# An antibody Fv at the surface of a thioesterase

The starting design is an antibody Fv that sits across the N-terminal loop, the C-terminal helix and several strands of its target, a thioesterase.

Target sequence: MKNWPLETEIPINWGDMDAFNHVNNIIFLRWCETARIELFRKIWGDVAINMVEILNKDGVGPILANFNINYKNPVSYPNSILIKTRVSKIGNSSFGVEHILYIKKKQPIIAAEASSIIVMVNYKSGDKFILDDQNKNMLYEFS

Starting design: VH: QITLKESGPTLVKPTQTLTLTCTFSGFSVSEPFALISWIRQPPGKALEWLALIRAQGLIHNNPSLKSRLTVTKDTSKNQVVLTMTNMDPVDTATYYCARANVLDPEEYWGQGTLVTVSS VL: DIQMTQSPSSLSTSVGDRVTITCRASQGIADDLAWYQQKPGKAPKLLIYEATNLASGVASRFSGSGSGTDFTFTISSLQPEDVATYFCQQLISFPLTFGQGTKLEIK

The two are predicted to dock like this:
Amino acid sequence: MKNWPLETEIPINWGDMDAFNHVNNIIFLRWCETARIELFRKIWGDVAINMVEILNKDGVGPILANFNINYKNPVSYPNSILIKTRVSKIGNSSFGVEHILYIKKKQPIIAAEASSIIVMVNYKSGDKFILDDQNKNMLYEFS
Amino acid sequence: QITLKESGPTLVKPTQTLTLTCTFSGFSVSEPFALISWIRQPPGKALEWLALIRAQGLIHNNPSLKSRLTVTKDTSKNQVVLTMTNMDPVDTATYYCARANVLDPEEYWGQGTLVTVSS
Amino acid sequence: DIQMTQSPSSLSTSVGDRVTITCRASQGIADDLAWYQQKPGKAPKLLIYEATNLASGVASRFSGSGSGTDFTFTISSLQPEDVATYFCQQLISFPLTFGQGTKLEIK
Repeated sequence: MKNWPLETEIPINWGDMDAFNHVNNIIFLRWCETARIELFRKIWGDVAINMVEILNKDGVGPILANFNINYKNPVSYPNSILIKTRVSKIGNSSFGVEHILYIKKKQPIIAAEASSIIVMVNYKSGDKFILDDQNKNMLYEFS
Repeated sequence: QITLKESGPTLVKPTQTLTLTCTFSGFSVSEPFALISWIRQPPGKALEWLALIRAQGLIHNNPSLKSRLTVTKDTSKNQVVLTMTNMDPVDTATYYCARANVLDPEEYWGQGTLVTVSS
Repeated sequence: DIQMTQSPSSLSTSVGDRVTITCRASQGIADDLAWYQQKPGKAPKLLIYEATNLASGVASRFSGSGSGTDFTFTISSLQPEDVATYFCQQLISFPLTFGQGTKLEIK
């Protein structure tokens, strides 16, 4: 049964507003990136998100292979975004990540829905990295 | 066949700590994708979700009860334990454990145990 | 917390009738809604998950529809064994709140 184990709150910055008095659509991708990085830190710690540490260790880390977003409602300053994040599908060397973004209001409103595909690679060799059972179990923990 | 059974005291005095154990048969509490919940139902009232523990130990608690709840998992005994401090008569309810799976639509509930909180 | 409001609170109808129960969420929950059946003295039984999908072993006379904030549970032809209280639950945000329930009786 689907549920949403991770929630990230991000304050909206005044400077992210564009000439139409709404947060630029590009910023939504930044918000999803922030939530995705928070997920990676919970699964693998800081090593998984720092290229220097990845290369000093085994060279294994994530690449964003695909990102899709559907915009539902415009967002404006002042406010906050609440992002629900989950792992959706787990393959041999890849997994899906889903997000739901809410405008934090008295009655929260869905601002956007997003999905992405993450591929695990060895940055030294360029090869895909096959997820072992321990890694799969941690990804399932956030499914 | 997967079965769940709640066990613990049926009568608790106000201010005491309640400890309930959910014992599993037919599957391991460490299986990937497992979602194990505690739910209660006061007599004649709606169900109230209390907490959820995941296969690797990630826990979600009902915020209204967060300071009073502890959920732990004992993999050697195949059990999940609910501890609830400072019991009050309003906490009188039937307490259920339930097991769901992220991938599968099947959900299993224990029979429930009525816990009465009174002097 | 997400409030789940069911309607009606009780319903009395005849065997063979179509039964409709609604559930409204205080905010959007996409399709992340379950329907349960609870008979007196028994644990709830999952009937519908993700708003529209029948759980394993559930009779085809049960169905669910809706998304977002407004959801409907339907029994196409009421049977005597369907006398129970029915609950919805949202699963998008913790705490995973239940509706207050709808008591279904036979006239």

Every structure here, like every gain, loss or tie, is computed rather than measured. Binder residues carry H: or L: for the heavy or light chain, and target residues have no prefix. Numbering runs sequentially along each chain, without an antibody numbering scheme.

CDR-H2 holds the helix, with the backbone from H:A55 to H:L58 hydrogen-bonding to E141. The light chain covers the strands, where L:I92 rests against I100 and Y102 as well as loop residue W4. Both chains meet the target's first residue, M1.

## Around the N-terminal loop

Trial 1 makes the change H:D104L, upon which the complex is predicted to form less readily. Aspartate and leucine alike only graze M1 from this CDR-H3 position, while L:L91 loses its contact with M1. Removing the charge may unsettle the surroundings without adding useful packing. The starting design remains the running best.

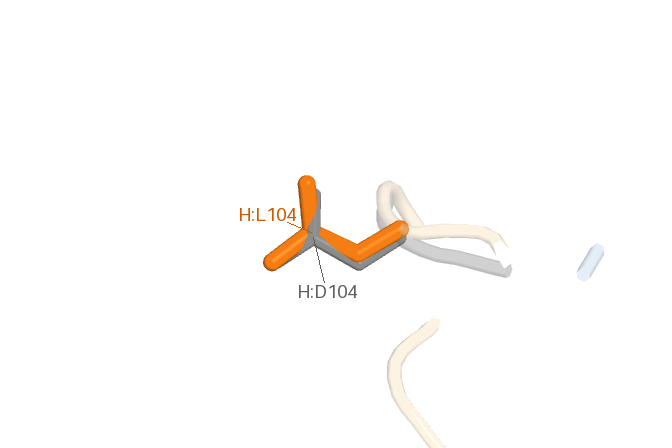
H:D104L, with the old side chain gray and the new one orange; target residues, blue in close-ups, are too distant to appear here. These views use one predicted model apiece and draw its polar contacts as dashes; the text counts only contacts that most of the models share.

If L:D32E is engineered into the binder, as in trial 2, the target is expected to find it a tighter partner. In CDR-L1, the aspartate lies against K2 and hydrogen-bonds to W4. Glutamate keeps that bond, leans on W4 and forms a salt bridge with strand residue R86, while L:F94 gains contact with N3. The reach of an extra methylene seems to outweigh the contacts lost at K2, including those from L:E50 and the L:D31 salt bridge. The change is carried forward.

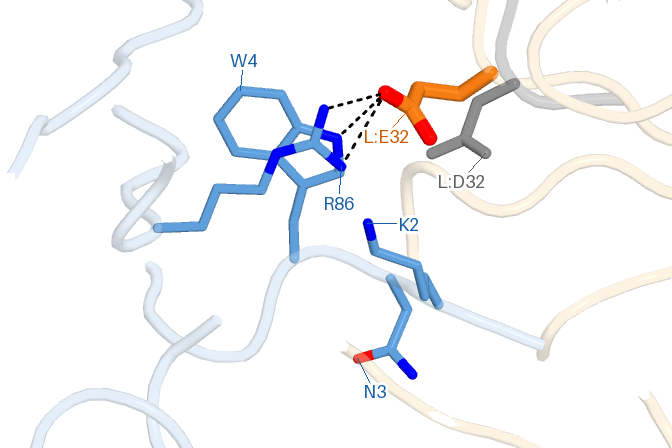
L:D32E with target residues K2, N3, W4 and R86.

Introduced in trial 3, H:N101Y is a large setback for predicted binding. This CDR-H3 asparagine only brushes K2. With tyrosine, the backbone hydrogen-bonds to that of M1, and H:V102 meets K2. These gains do not explain the result, though the ring may be hard to accommodate. Asparagine stays.

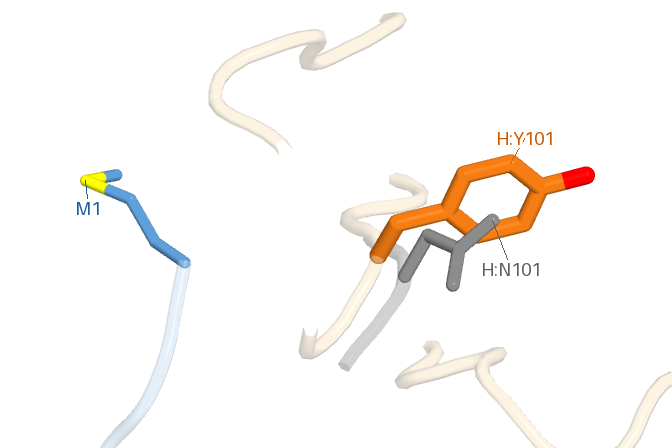
H:N101Y with target residue M1.

In trial 4, the H:A55S/L:E32D variant's modelled grip is far looser than the running best's. Serine keeps the CDR-H2 backbone bond to E141 and adds a side-chain hydrogen bond to it. The returning aspartate falls back on K2 and gives up R86. Trial 2 makes that reversal a likely contributor, but serine's own effect is not isolated. Neither change is kept.

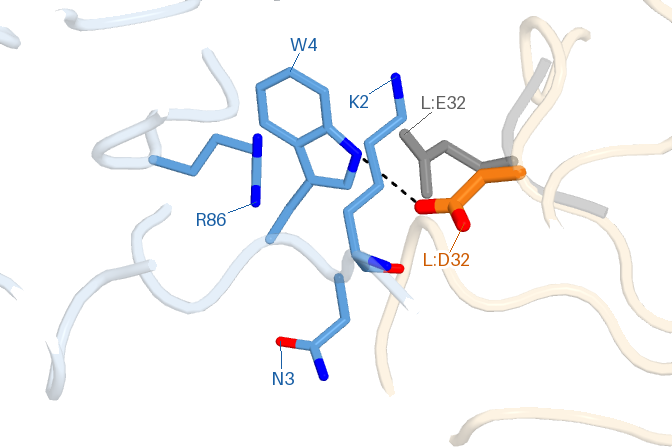
L:E32D with target residues K2, N3, W4 and R86.

Trial 5's H:L35I mutant looks like an improvement in the predictions. In CDR-H1, leucine skims M1 and N3; isoleucine skims K2 as well, and H:S37 comes to rest against M1. Branching closer to the backbone may subtly reshape the space for the N-terminus, since the direct contacts remain faint. H:L35I joins L:D32E in the running best.

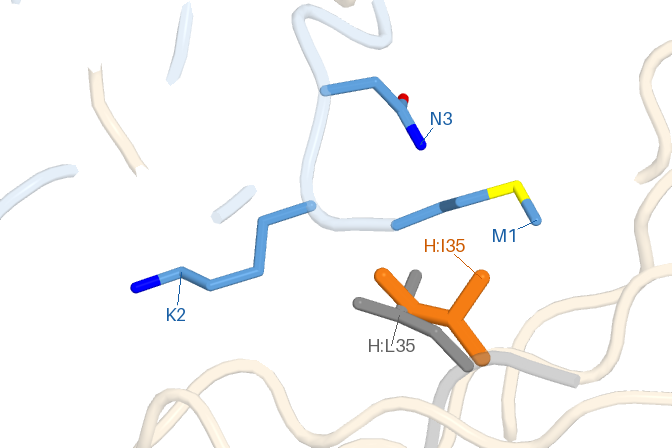
H:L35I with target residues M1, K2 and N3.

## The C-terminal helix and the nearby loop

Upon H:Q56M/L:L96Q, in trial 6, the complex is predicted to form far less readily. Methionine preserves glutamine's contacts with N137, M138 and E141, including the backbone bond. In CDR-L3, leucine's close fit against N3 dwindles to a glancing touch with glutamine. H:S37 also loses M1, and H:R54 loses P5. A polar group at L:96 may be the problem, but this pair cannot separate the effects. Both changes are dropped.

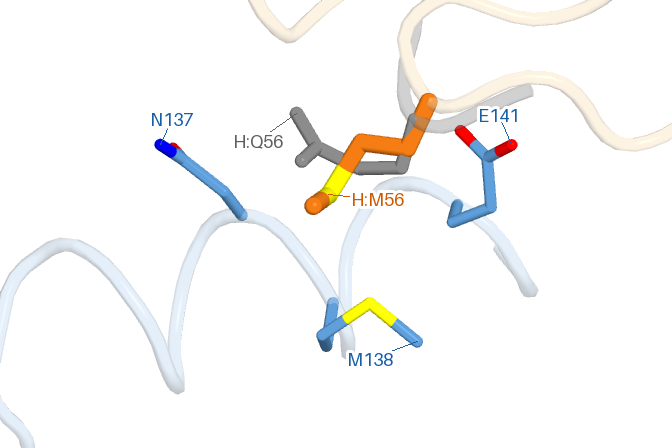
H:Q56M with target residues N137, M138 and E141.

With H:L58K engineered in for trial 7, the target is expected to find the binder a much looser partner. Lysine retains the backbone bond and packing at E141 but loses leucine's contact with F142. Nearby, H:Q56 comes away from N137 and M138, and H:H60 loses its bond to the P5 backbone. A charged side chain probably suits the phenyl ring poorly and loosens this part of CDR-H2. Leucine stays.

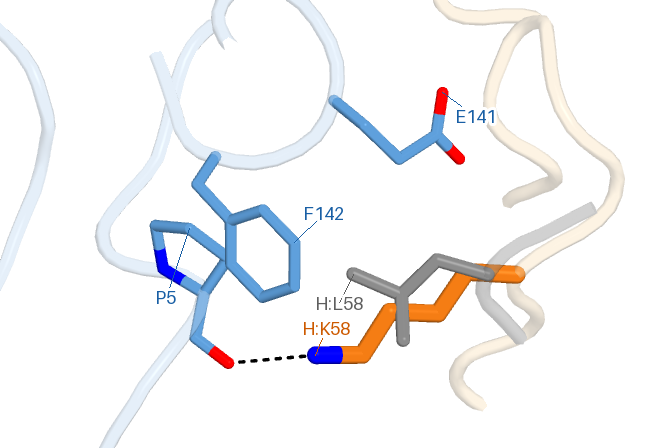
H:L58K with target residues P5, E141 and F142.

## The strand edge and the M1 pocket

Introduced in trial 8, L:G28L is a setback for computed binding. The CDR-L1 backbone still hydrogen-bonds to Y102, and leucine adds contact with I109 and I110, so the contacts leave the decline unexplained. Glycine may allow a loop shape that leucine strains, and it is retained.

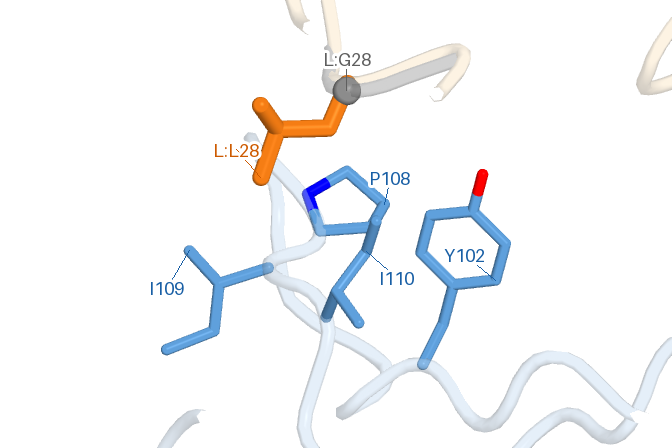
L:G28L with target residues Y102, P108, I109 and I110.

In trial 9, the H:S37G variant's predicted grip is about as tight as before. Serine sits against M1, whereas glycine hardly reaches it, and H:I39, H:W109 and L:Q89 lose their M1 contacts too. The exact seating of this methionine apparently has some latitude. The running best is unchanged.

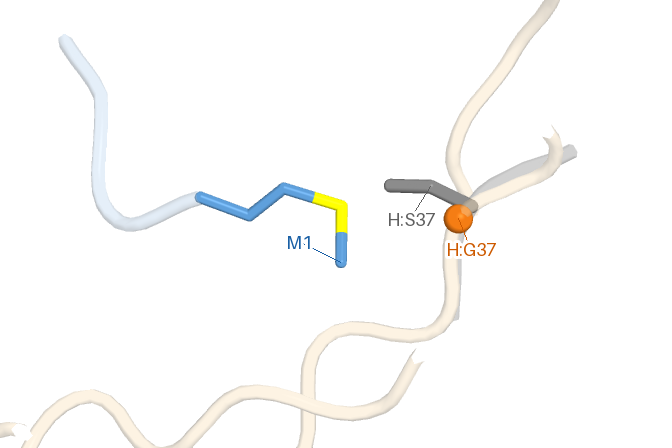
H:S37G with target residue M1.

## Across Y140, the strands and the N-terminus

Trial 10's H:F33W mutant looks like a wash in the predictions. Either ring lies against helix residue Y140 from CDR-H1. With tryptophan, H:P32 also touches Y140 and H:R54 bonds to its backbone, yet the extra aromatic surface seems to buy little. The change is not kept.

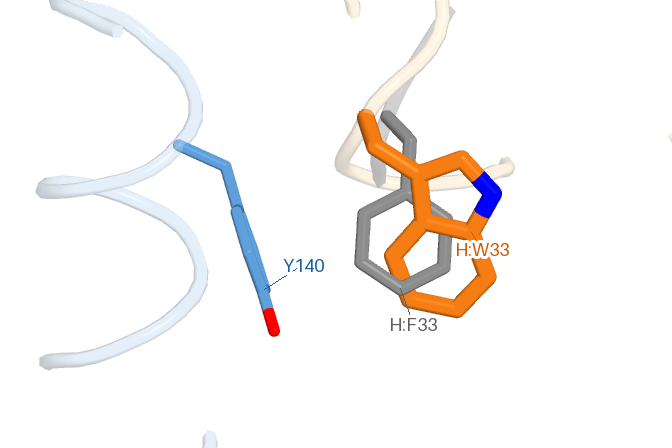
H:F33W with target residue Y140.

Upon L:S93F, in trial 11, the modelled complex forms about as readily. This CDR-L3 position trades serine's hydrogen bond to K84 for a ring laid against K84 and Y102, while the L:I92 backbone picks up a bond to K84. The gains and losses plausibly cancel, and serine stays.

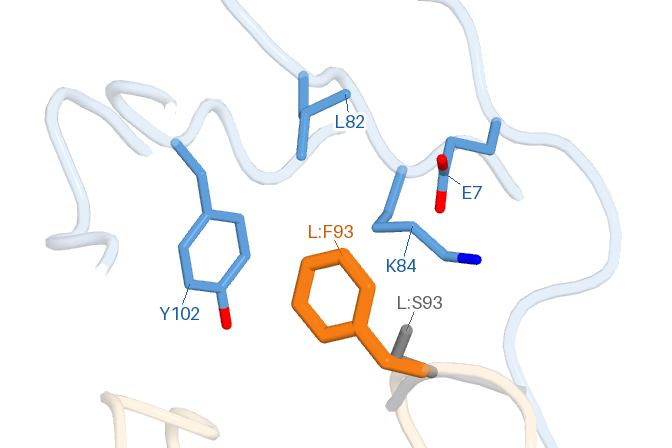
L:S93F with target residues E7, L82, K84 and Y102.

If L:L96H is built in, as in trial 12, the target is predicted to find the binder a far looser partner. Histidine only brushes N3 where leucine fits snugly. H:R54 loses its hydrogen bond to N3, and H:S37 and H:I39 lose M1, despite new contacts elsewhere. Together with trial 6, this suggests that polar replacements disturb the site where the chains meet around the N-terminal loop. Leucine is retained.

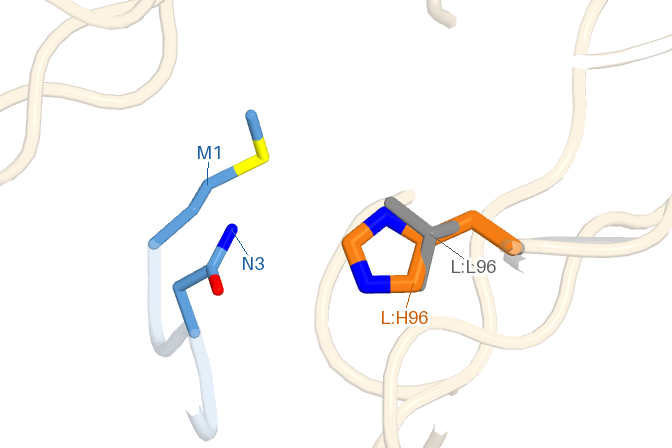
L:L96H with target residues M1 and N3.

Introduced together in trial 13, H:F33G/L:A30V is an improvement for predicted binding. Glycine gives up most of the ring's contact with Y140, which H:P32 now meets, and H:E107 gains contact with M1 as H:S37 loses it. In CDR-L1, alanine merely skirts I100, I110 and E113, while valine settles against I100. A better hydrophobic fit or a freer heavy-chain loop could be responsible, as neither change is tried alone. Both enter the running best.

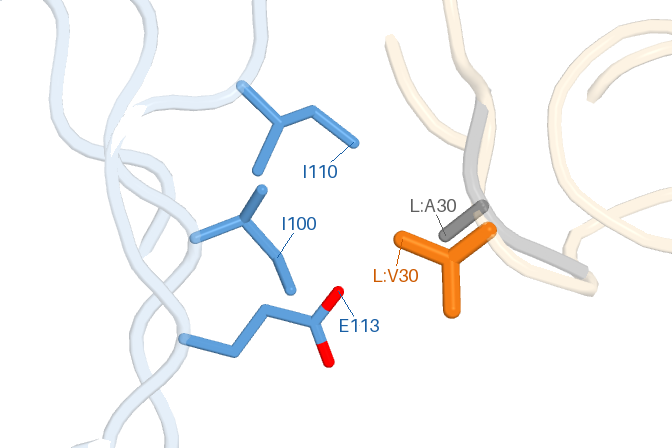
L:A30V with target residues I100, I110 and E113.

In trial 14, the L:Q89I variant's computed grip is not noticeably tighter or looser. Both side chains contact M1 from CDR-L3, while L:L96 shifts from N3 to M1 and H:E107 loses its packing there. Extra hydrophobicity seems only to redistribute contacts, so glutamine stays.

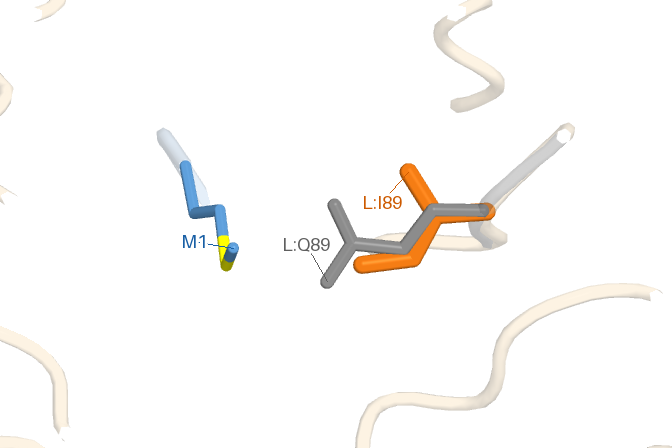
L:Q89I with target residue M1.

## The interface as a whole

The best design in the series comes from trial 13 and carries H:F33G/H:L35I/L:A30V/L:D32E. It is predicted to bind far better than the start, with a confidently modelled interface.

Final design: VH: QITLKESGPTLVKPTQTLTLTCTFSGFSVSEPGAIISWIRQPPGKALEWLALIRAQGLIHNNPSLKSRLTVTKDTSKNQVVLTMTNMDPVDTATYYCARANVLDPEEYWGQGTLVTVSS VL: DIQMTQSPSSLSTSVGDRVTITCRASQGIVDELAWYQQKPGKAPKLLIYEATNLASGVASRFSGSGSGTDFTFTISSLQPEDVATYFCQQLISFPLTFGQGTKLEIK

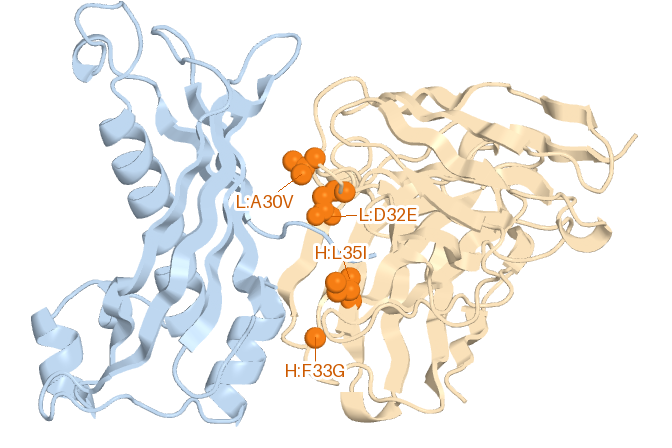
The whole final complex, with the target pale blue, the binder pale orange and side chains that differ from the start as orange spheres.

The predictions favor a binder that holds the helix, the N-terminal loop and the strands together. At the helix, they favor a CDR-H2 backbone bonded to E141 and a hydrophobic leucine at H:58 beside F142. Around the loop, they prefer leucine at L:96, isoleucine at H:35, and the small polar residues H:N101 and H:D104. Toward the strands, they favor an acid at L:32 long enough to reach both W4 and R86, and glycine at L:28. Valine at L:30 and glycine at H:33 are supported as a pair.

More bulk at H:33 or L:93, less at H:37, and more hydrophobicity at L:89 bring no clear predicted gain. The predictions argue against lysine at H:58, polar groups at L:96, a shorter acid at L:32, and bulky, largely nonpolar replacements at H:101, H:104 or L:28, even where these add contacts.